# Swaps in a minibinder against the RUNX3 Runt domain

The target was the Runt domain of human Runt-related transcription factor 3 (RUNX3).

Target sequence: SMVDVLADHAGELVRTDSPNFLCSVLPSHWRCNKTLPVAFKVVALGDVPDGTVVTVMAGNDENYSAELRNASAVMKNQVARFNDLRFVGRSGRGKSFTLTITVFTNPTQVATYHRAIKVTVDGPREPRR

Starting minibinder sequence: SMTAFVKRVLQDILAEMQRNLRMGKAAGSEDSHIPIRVLTRKIKNMKGFIAALKVLEAEEAAQ

The two are predicted to dock like this:
């Protein structure tokens, strides 16, 4: 089934908690305010009109609403592509952000990507000496 | 079909990854540069994912 294939290949596109939306897999650990290796995308499996706004919020119990850059995109052909989404706020030691994806249909739809990305000043590699 | 749609989305993402890999060499070595090793691994994984969807799509067509 599609669910089985997604589970077996969860490295690139993952289910959100909503059956209507998939999204890009983010790096497990990233440097704050750095361009992502591949643009973040939200994929709508149900009908969403072109032009619909889609936003992302990031947060956890330490940083309730993290500062983001470019956290808005527009749905086109069932895909919202975020142009250079960046995580400015840090997630906290040992913690990842959960992403809240909001799709501005009427009524508004929400999808959650739990434990999506750890964001630190140095990122996954320490500075070399 | 849904499988075909998701496959097409992944094919578009793969094309973007391949463009980014190509452009990474052209952009030089600045910190905005996409890590070559990370992107290469993601491309390999994506190809496998697309192959699995092609199999599923064929199975669905045979139903």
């Amino acid at each position: 089934s599609m669910v089985d294939v997604l589970a077996d290949h969860a490295g690139e596109l993952v289910r959100t908690d909503s059956p209507n939306f998939l999204c890009s897999v983010l790096p497990s650990h990233w440097r704050c305010n750095k361009t992502l290796p591949v643009a973040f995308k939200v994929v709508a499996l149900g009908d969403v009109p072109d032009g619909t706004v889609v936003t992302v919020m990031a947060g956890n119990d330490e940083n309730y609403s993290a500062e983001l850059r470019n956290a808005s995109a527009v749905m086109k052909n069932q895909v919202a592509r975020f142009n250079d989404l960046r995580f400015v706020g840090r997630s906290g030691r040992g913690k990842s952000f959960t992403l809240t994806i909001t799709v501005f249909t009427n009524p508004t739809q929400v999808a959650t990507y739990h434990r999506a990305i750890k964001v630190t000043v140095d990122g996954p590699r320490e500075p070399r000496r | 079909s849904m499988t075909a749609f998701v496959k097409r989305v992944l094919q578009d993402i793969l094309a973007e990854m391949q463009r980014n890999l190509r452009m990474g060499k052209a952009a030089g070595s600045e910190d905005s540069h996409i890590p070559i090793r990370v992107l290469t691994r993601k491309i390999k994984n994506m190809k496998g994912f697309i192959a699995a969807l092609k199999v599923l799509e064929a199975e669905e067509a045979a139903q």

All structures and binding outcomes described here were predicted by computation, and none was measured.

## p.Phe49Leu

The swap p.Phe49Leu, in the binder's second helix, gave a large predicted gain over the starting design. The start could not be placed reliably on the target, whereas Leu49 settled against the target's Val5, Leu6 and His9. Leucine is hydrophobic like phenylalanine but smaller, and it may have fitted this surface better than a rigid ring. This variant became the running best.

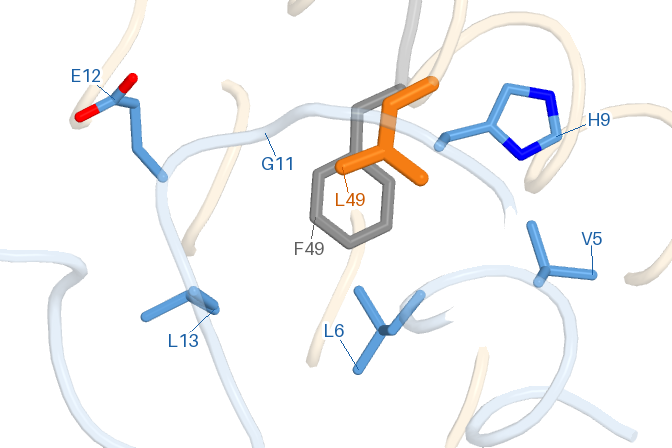
The p.Phe49Leu swap, with the old side chain in gray, the new one in orange and target residues, including Val5, Leu6 and His9, in blue. The close-ups each come from a single predicted structure, whose polar contacts are dashed; a bond that most other predictions lack is treated as absent in the text.

## p.His33Lys

With p.His33Lys, also in the second helix, the modelled interaction got much weaker. His33 had rested against the target's Trp30 and Pro37, and with lysine the binder no longer had a dependable placement. Flat rings often pair well with tryptophan and proline, so this arrangement may have relied on histidine's shape. The swap was dropped.

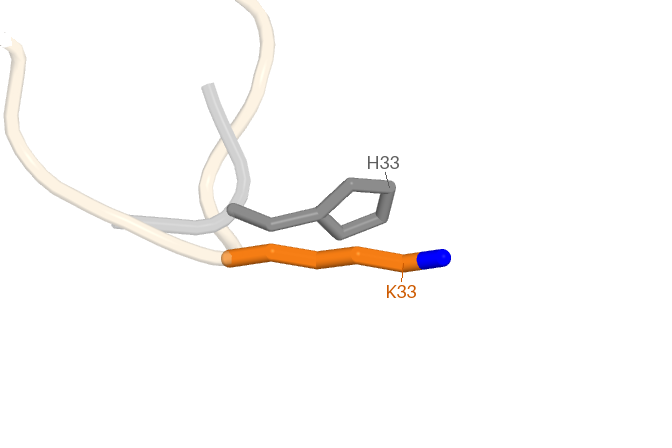
The p.His33Lys swap, with the old binder laid onto the new pose and no target residue near enough to draw.

## p.His33Asn

Another swap at that position, p.His33Asn, was expected to reduce affinity. Asn33 still met the target's Trp30 and Pro37, but binder Met46 lost contact with target Gly11. A small, planar amide may have been only a partial substitute for the ring. The running best kept His33.

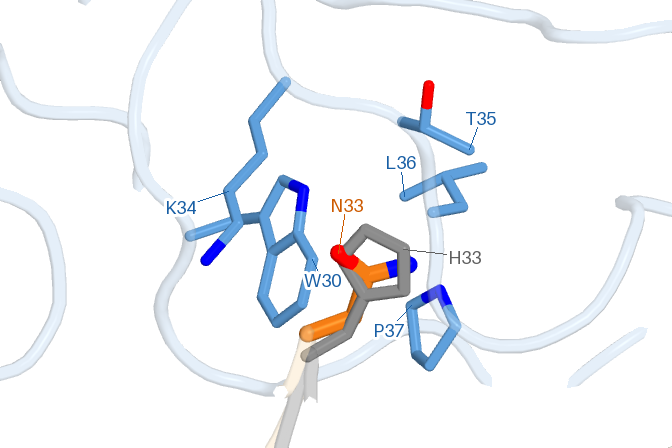
The p.His33Asn swap beside target Trp30, Lys34, Thr35, Leu36 and Pro37.

## p.Gly28Glu

In the loop between the binder's helices, p.Gly28Glu produced a predicted loss. Neither residue held a steady contact with the target. Binder Asp31 actually gained a salt bridge to target Arg31 and a contact with Arg128, so the contacts did not explain the result. Glycine, which stayed, can adopt backbone angles that other residues resist, and the turn may have needed that freedom.

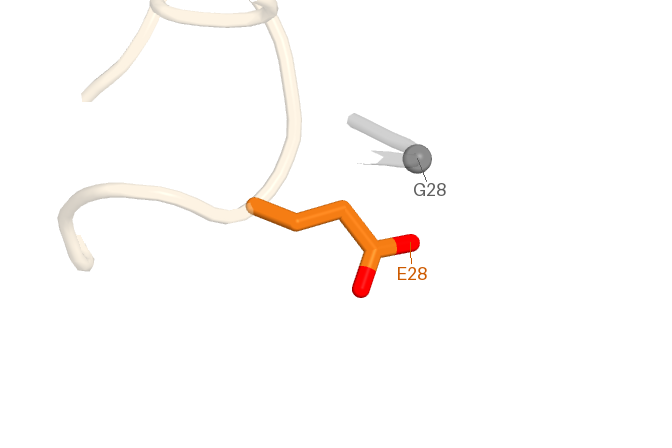
The p.Gly28Glu swap, with the old binder overlaid on the new pose and no target residue within drawing range.

## p.Met2Leu, p.Leu10Ala and p.His33Lys

Combining p.Met2Leu, p.Leu10Ala and p.His33Lys made the modelled interaction stronger. In the first helix, Leu2 kept methionine's contact with target Leu45, while Ala10 only grazed the target's Leu13, against which Leu10 had rested. Lys33 gave up histidine's contacts with target Trp30 and Pro37 and just reached Arg129.

The first helix also changed its grip. Binder Val9 and Met17 gained target Val79 and Val38, respectively, while binder Phe5 lost Val79 and binder Ile13 lost Glu12 and Leu13. Since p.His33Lys alone had caused a large predicted loss, its effect evidently depended on the surrounding sequence. All three swaps entered the running best.

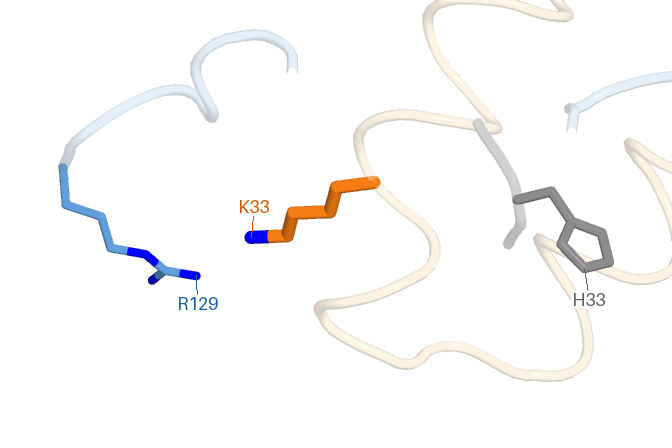
The p.His33Lys swap near target Arg129, with the old binder laid onto the new pose.

## p.Leu2Met

The reversal p.Leu2Met left predicted affinity about the same. Both side chains lay against target Leu45, and binder Val38 gained contacts with target Pro27 and Trp30. Leu2 was retained.

This variant differed from the single p.His33Lys variant only by p.Leu10Ala, yet fared far better. That comparison pointed to Ala10 as the helpful change, at least alongside Lys33, perhaps because a smaller side chain let the first helix settle differently.

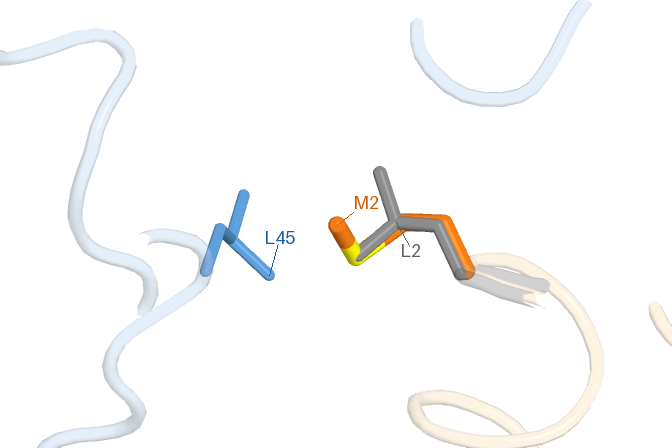
The p.Leu2Met swap next to target Leu45.

## p.Thr40Glu

A slight predicted loss followed p.Thr40Glu in the second helix. Position 40 had no lasting target contact in either form, but among several shifts elsewhere, binder Asn45 lost its hydrogen bond to target Glu12. The cost may therefore have been indirect, and the swap was not kept.

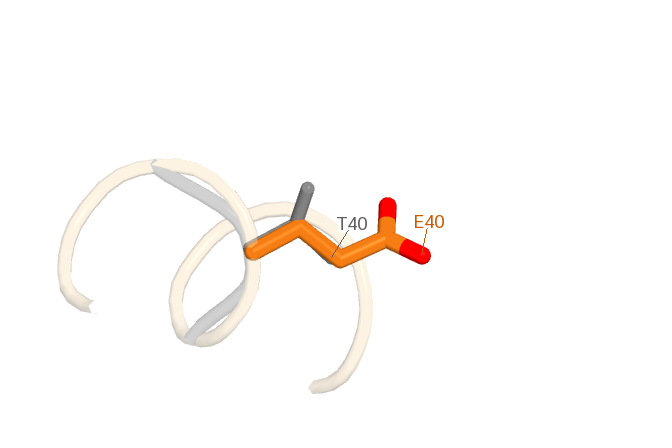
The p.Thr40Glu swap, with no target residue close enough to show.

## p.Leu39Tyr

The swap p.Leu39Tyr was expected to reduce affinity sharply. Leu39, on the second helix, had sat against target Pro37, whereas tyrosine only skimmed Pro37 and Val38. Contacts along the first helix also shifted, and binder Glu16 lost its salt bridge to target Arg81. The bulky ring probably could not occupy leucine's space, disturbing both helices. Leu39 stayed.

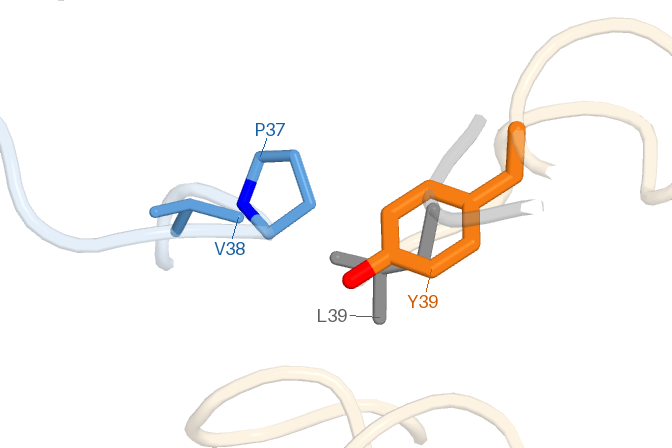
The p.Leu39Tyr swap beside target Pro37 and Val38.

## p.Thr3Leu, p.Val38Asn and p.Leu56Thr

Together, p.Thr3Leu, p.Val38Asn and p.Leu56Thr weakened the modelled interaction. Leu3 preserved the contact with target Met2. Binder position 38 left target Pro37 for glancing contacts with Pro27 and Trp30, and position 56 kept target Val5 but lost Ser1 and Met2. Putting polar side chains in place of hydrophobic ones plausibly cost some burial, though no single swap could be blamed. None was carried forward.

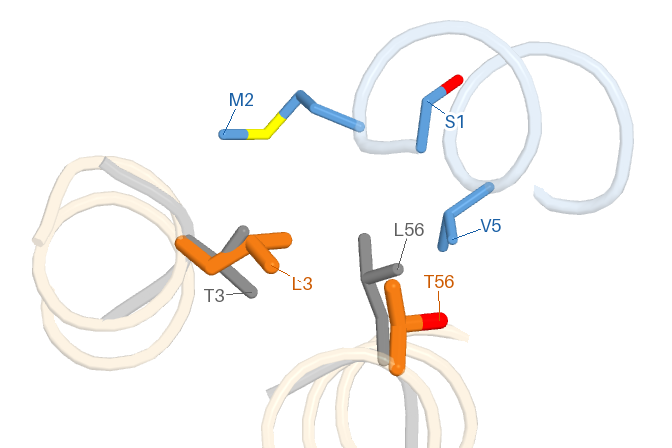
The p.Leu56Thr and p.Thr3Leu swaps with target Ser1, Met2 and Val5.

## p.Leu2Arg, p.Ile34Ala and p.Leu56Ala

Predicted binding was essentially unchanged by p.Leu2Arg, p.Ile34Ala and p.Leu56Ala. Arg2 kept the contact with target Leu45, hydrogen-bonded to its backbone and also reached target Met2. Where Ile34 had leaned on target Pro124 and Glu126, alanine merely brushed Trp30 and Pro124. Ala56 lost target Ser1 and Met2 and hardly reached Val5. Either arginine offset the trimmed side chains or they had contributed little. The running best stood.

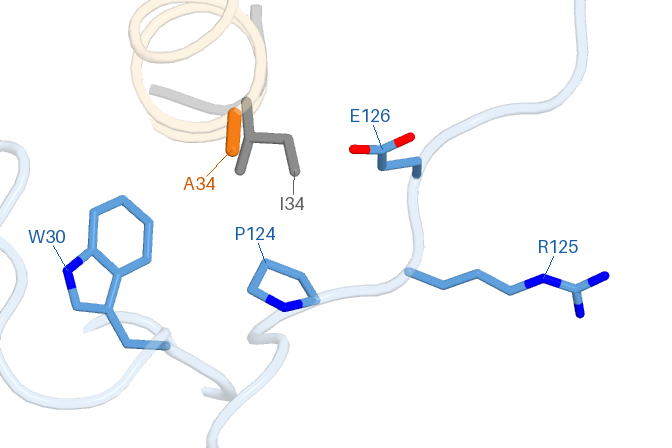
The p.Ile34Ala swap with target Trp30, Pro124, Arg125 and Glu126.

## p.Thr3Ile

Near the binder's N terminus, p.Thr3Ile brought neither a predicted gain nor a loss. Isoleucine touched target Met2 more lightly than threonine had, while binder Leu2 gained that partner and binder Leu53 lost it. The added hydrophobic bulk seemed only to redistribute contacts, and Thr3 remained.

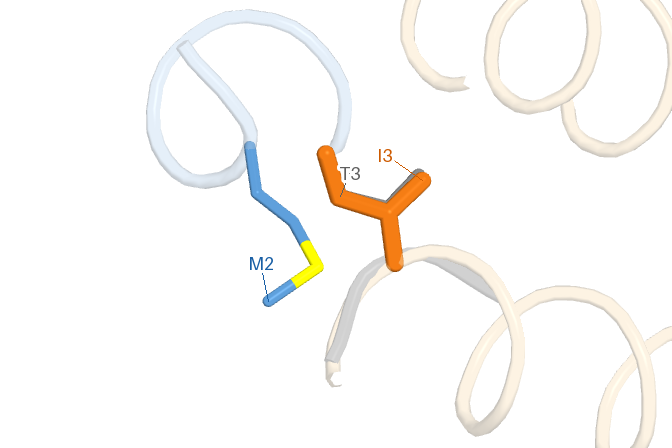
The p.Thr3Ile swap beside target Met2.

## p.Leu2Glu

The modelled interaction held steady with p.Leu2Glu. Glutamate lay against target Leu45 as leucine had, presumably through the nonpolar stem of its side chain. Methionine and arginine had also made this contact, suggesting a position with little chemical preference. The running best kept leucine.

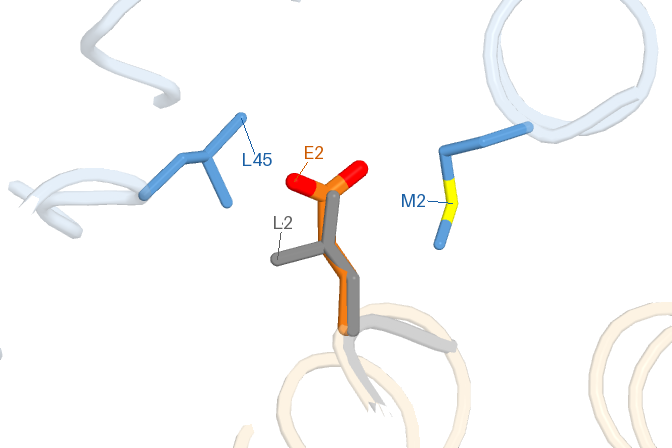
The p.Leu2Glu swap with target Met2 and Leu45.

## p.Gly24Tyr

Late in the first helix, p.Gly24Tyr was expected to enhance affinity slightly. Glycine had made no stable target contact, while tyrosine lightly touched the target's Leu36 and Pro37. Binder Val38 also moved from target Pro37 to Pro27. The ring may have covered a little hydrophobic surface, or replacing flexible glycine may have steadied the helix. This variant became the running best.

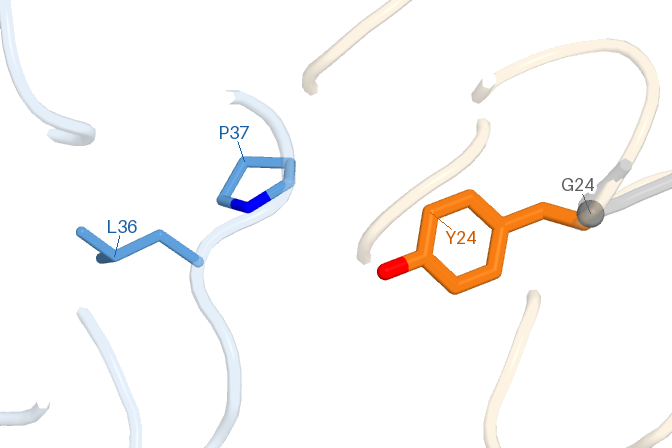
The p.Gly24Tyr swap near target Leu36 and Pro37.

## p.Glu30Asn, p.Arg37Asn and p.Leu39Met

The combination of p.Glu30Asn, p.Arg37Asn and p.Leu39Met gave a large predicted loss. Asn30 removed a negative charge near target Glu126 and hydrogen-bonded to Arg129, but new like-charge pairs appeared between binder Asp31 and target Glu126, and between binder Lys33 and target Arg129. Asn37 retained little of arginine's contact with target Pro127, while Met39 kept target Pro37 and added Val38.

Repulsion may have contributed, as may the loss of leucine's branched shape, given the earlier tyrosine result at position 39. The swaps could not be judged separately here, and all were dropped.

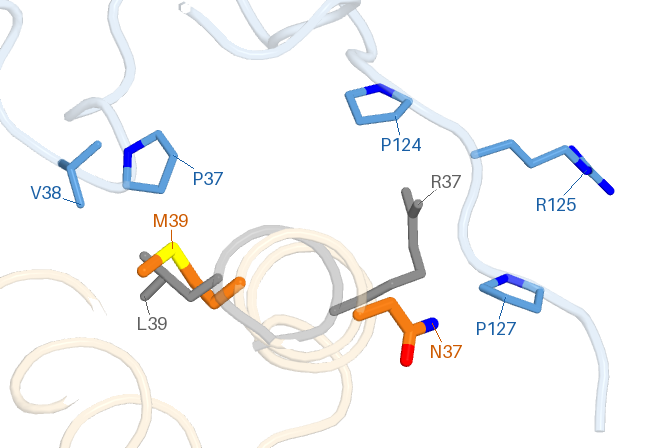
The p.Leu39Met and p.Arg37Asn swaps with target Pro37, Val38, Pro124, Arg125 and Pro127.

## p.Asp12Glu

The first-helix swap p.Asp12Glu made no appreciable difference to predicted affinity. The charge was conserved, and neither side chain engaged the target consistently. Binder Arg37 lost its contact with target Pro127 at no evident cost. Asp12 was retained.

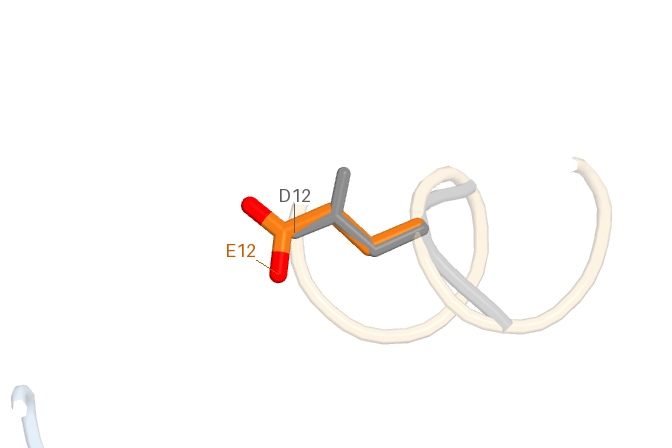
The p.Asp12Glu swap, with no target residue near enough to appear.

## p.Arg37Val

After p.Arg37Val, the modelled interaction was about as strong as before. Valine preserved the contact with target Pro127, and binder Asp31 gained a salt bridge to target Lys34. Arginine's charge thus seemed dispensable, making its removal alone an unlikely cause of the earlier loss involving p.Arg37Asn. The running best did not change.

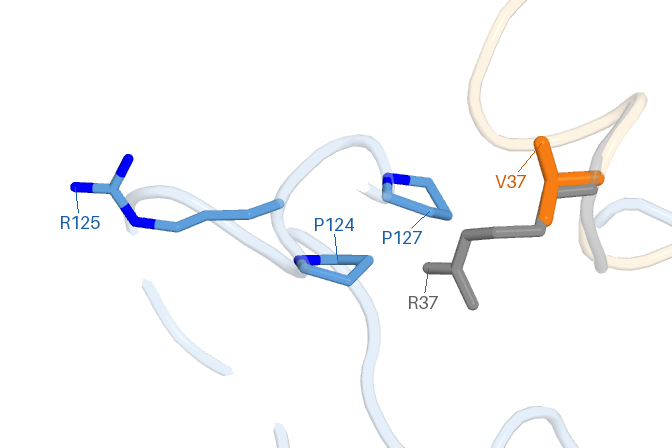
The p.Arg37Val swap beside target Pro124, Arg125 and Pro127.

## p.Ala27Glu, p.Ile34Glu and p.Gly48Leu

A variant carrying p.Ala27Glu, p.Ile34Glu and p.Gly48Leu roughly matched the running best in predicted binding. Position 27 still had no regular target partner, and Leu48, like glycine, only grazed target His9. Glu34 kept target Trp30 and Pro124 and exchanged Glu126 for Arg125. Nearby, binder Glu30 gained a salt bridge to target Arg128, but binder Arg37 came close to the like-charged target Arg125. These changes may have cancelled out, and the swaps were not adopted.

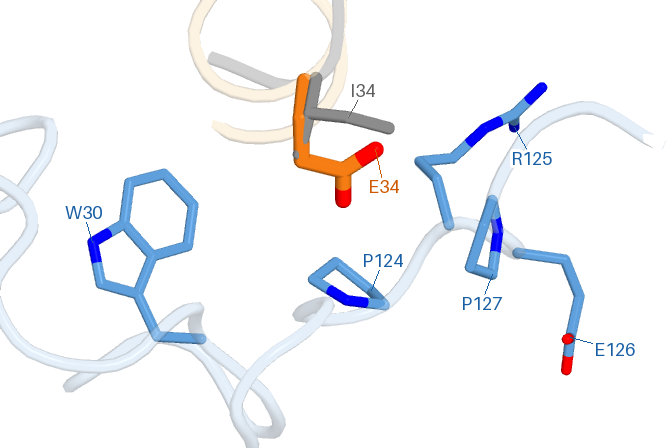
The p.Ile34Glu swap among target Trp30, Pro124, Arg125, Glu126 and Pro127.

## p.Ile34Glu, p.Lys42Met and p.Ala51Lys

Expected affinity stayed level with p.Ile34Glu, p.Lys42Met and p.Ala51Lys. Glu34 kept target Pro124 but lost Trp30 and Glu126, and position 51 had no steady contact before or after. Met42 gave up lysine's salt bridge to target Glu12 and its hydrogen bond to the Val25 backbone, while lying against Glu12 and Pro27. Nonpolar contact may have compensated, since burying charged groups carries a cost in lost hydration. These swaps were also left out.

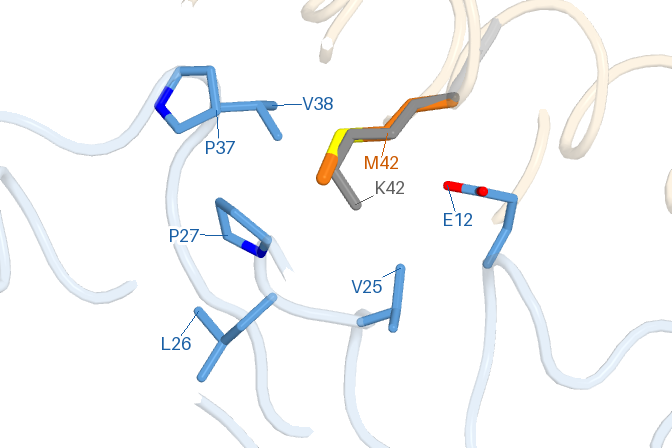
The p.Lys42Met swap with target residues including Glu12, Val25 and Pro27.

## The overall best design

The best design carried p.Met2Leu, p.Leu10Ala, p.Gly24Tyr, p.His33Lys and p.Phe49Leu. It showed a large predicted gain over the start and had a confidently modelled interface.

Final sequence: SLTAFVKRVAQDILAEMQRNLRMYKAAGSEDSKIPIRVLTRKIKNMKGLIAALKVLEAEEAAQ

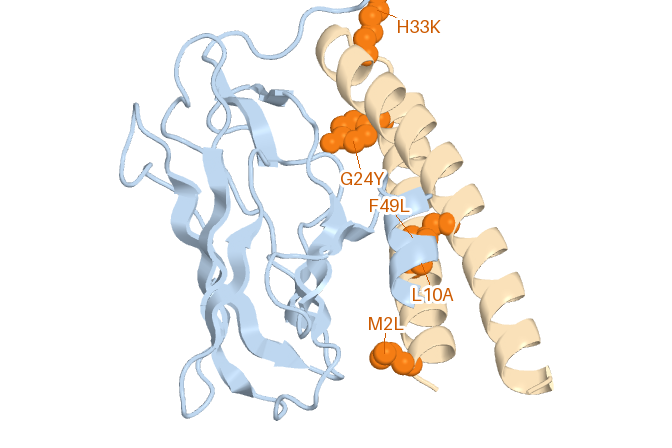
The whole final complex, with the target in pale blue, the binder in pale orange and side chains that differ from the start as orange spheres.

## What the predictions favored

Both binder helices carried the modelled interface. On the first, Phe5, Val6 and Val9 covered a hydrophobic surface that included target Leu22, Val43 and Val79. Binder Glu16 formed salt bridges with target Lys41 and Arg81, and binder Asn20 hydrogen-bonded to the backbone of target Pro37. These positions were never varied, so their importance was inferred from contacts alone. On the second helix, Lys42 and Asn45 engaged target Glu12, while Leu53 and Leu56 covered target Met2 and Val5.

Binder positions 2, 3, 12 and 37 tolerated single swaps, and positions 34, 42 and 56 tolerated some within combinations. New salt bridges or hydrogen bonds did not ensure a predicted gain.

The predictions most clearly favored leucine at binder position 49, facing target His9 and Leu13 in the final design, and at position 39, against target Pro37. They also favored a small alanine at position 10 when lysine occupied 33 and, slightly, tyrosine at 24. They argued against phenylalanine at 49, tyrosine at 39, replacing His33 while Leu10 remained, and glutamate at loop position 28 or, more mildly, at 40.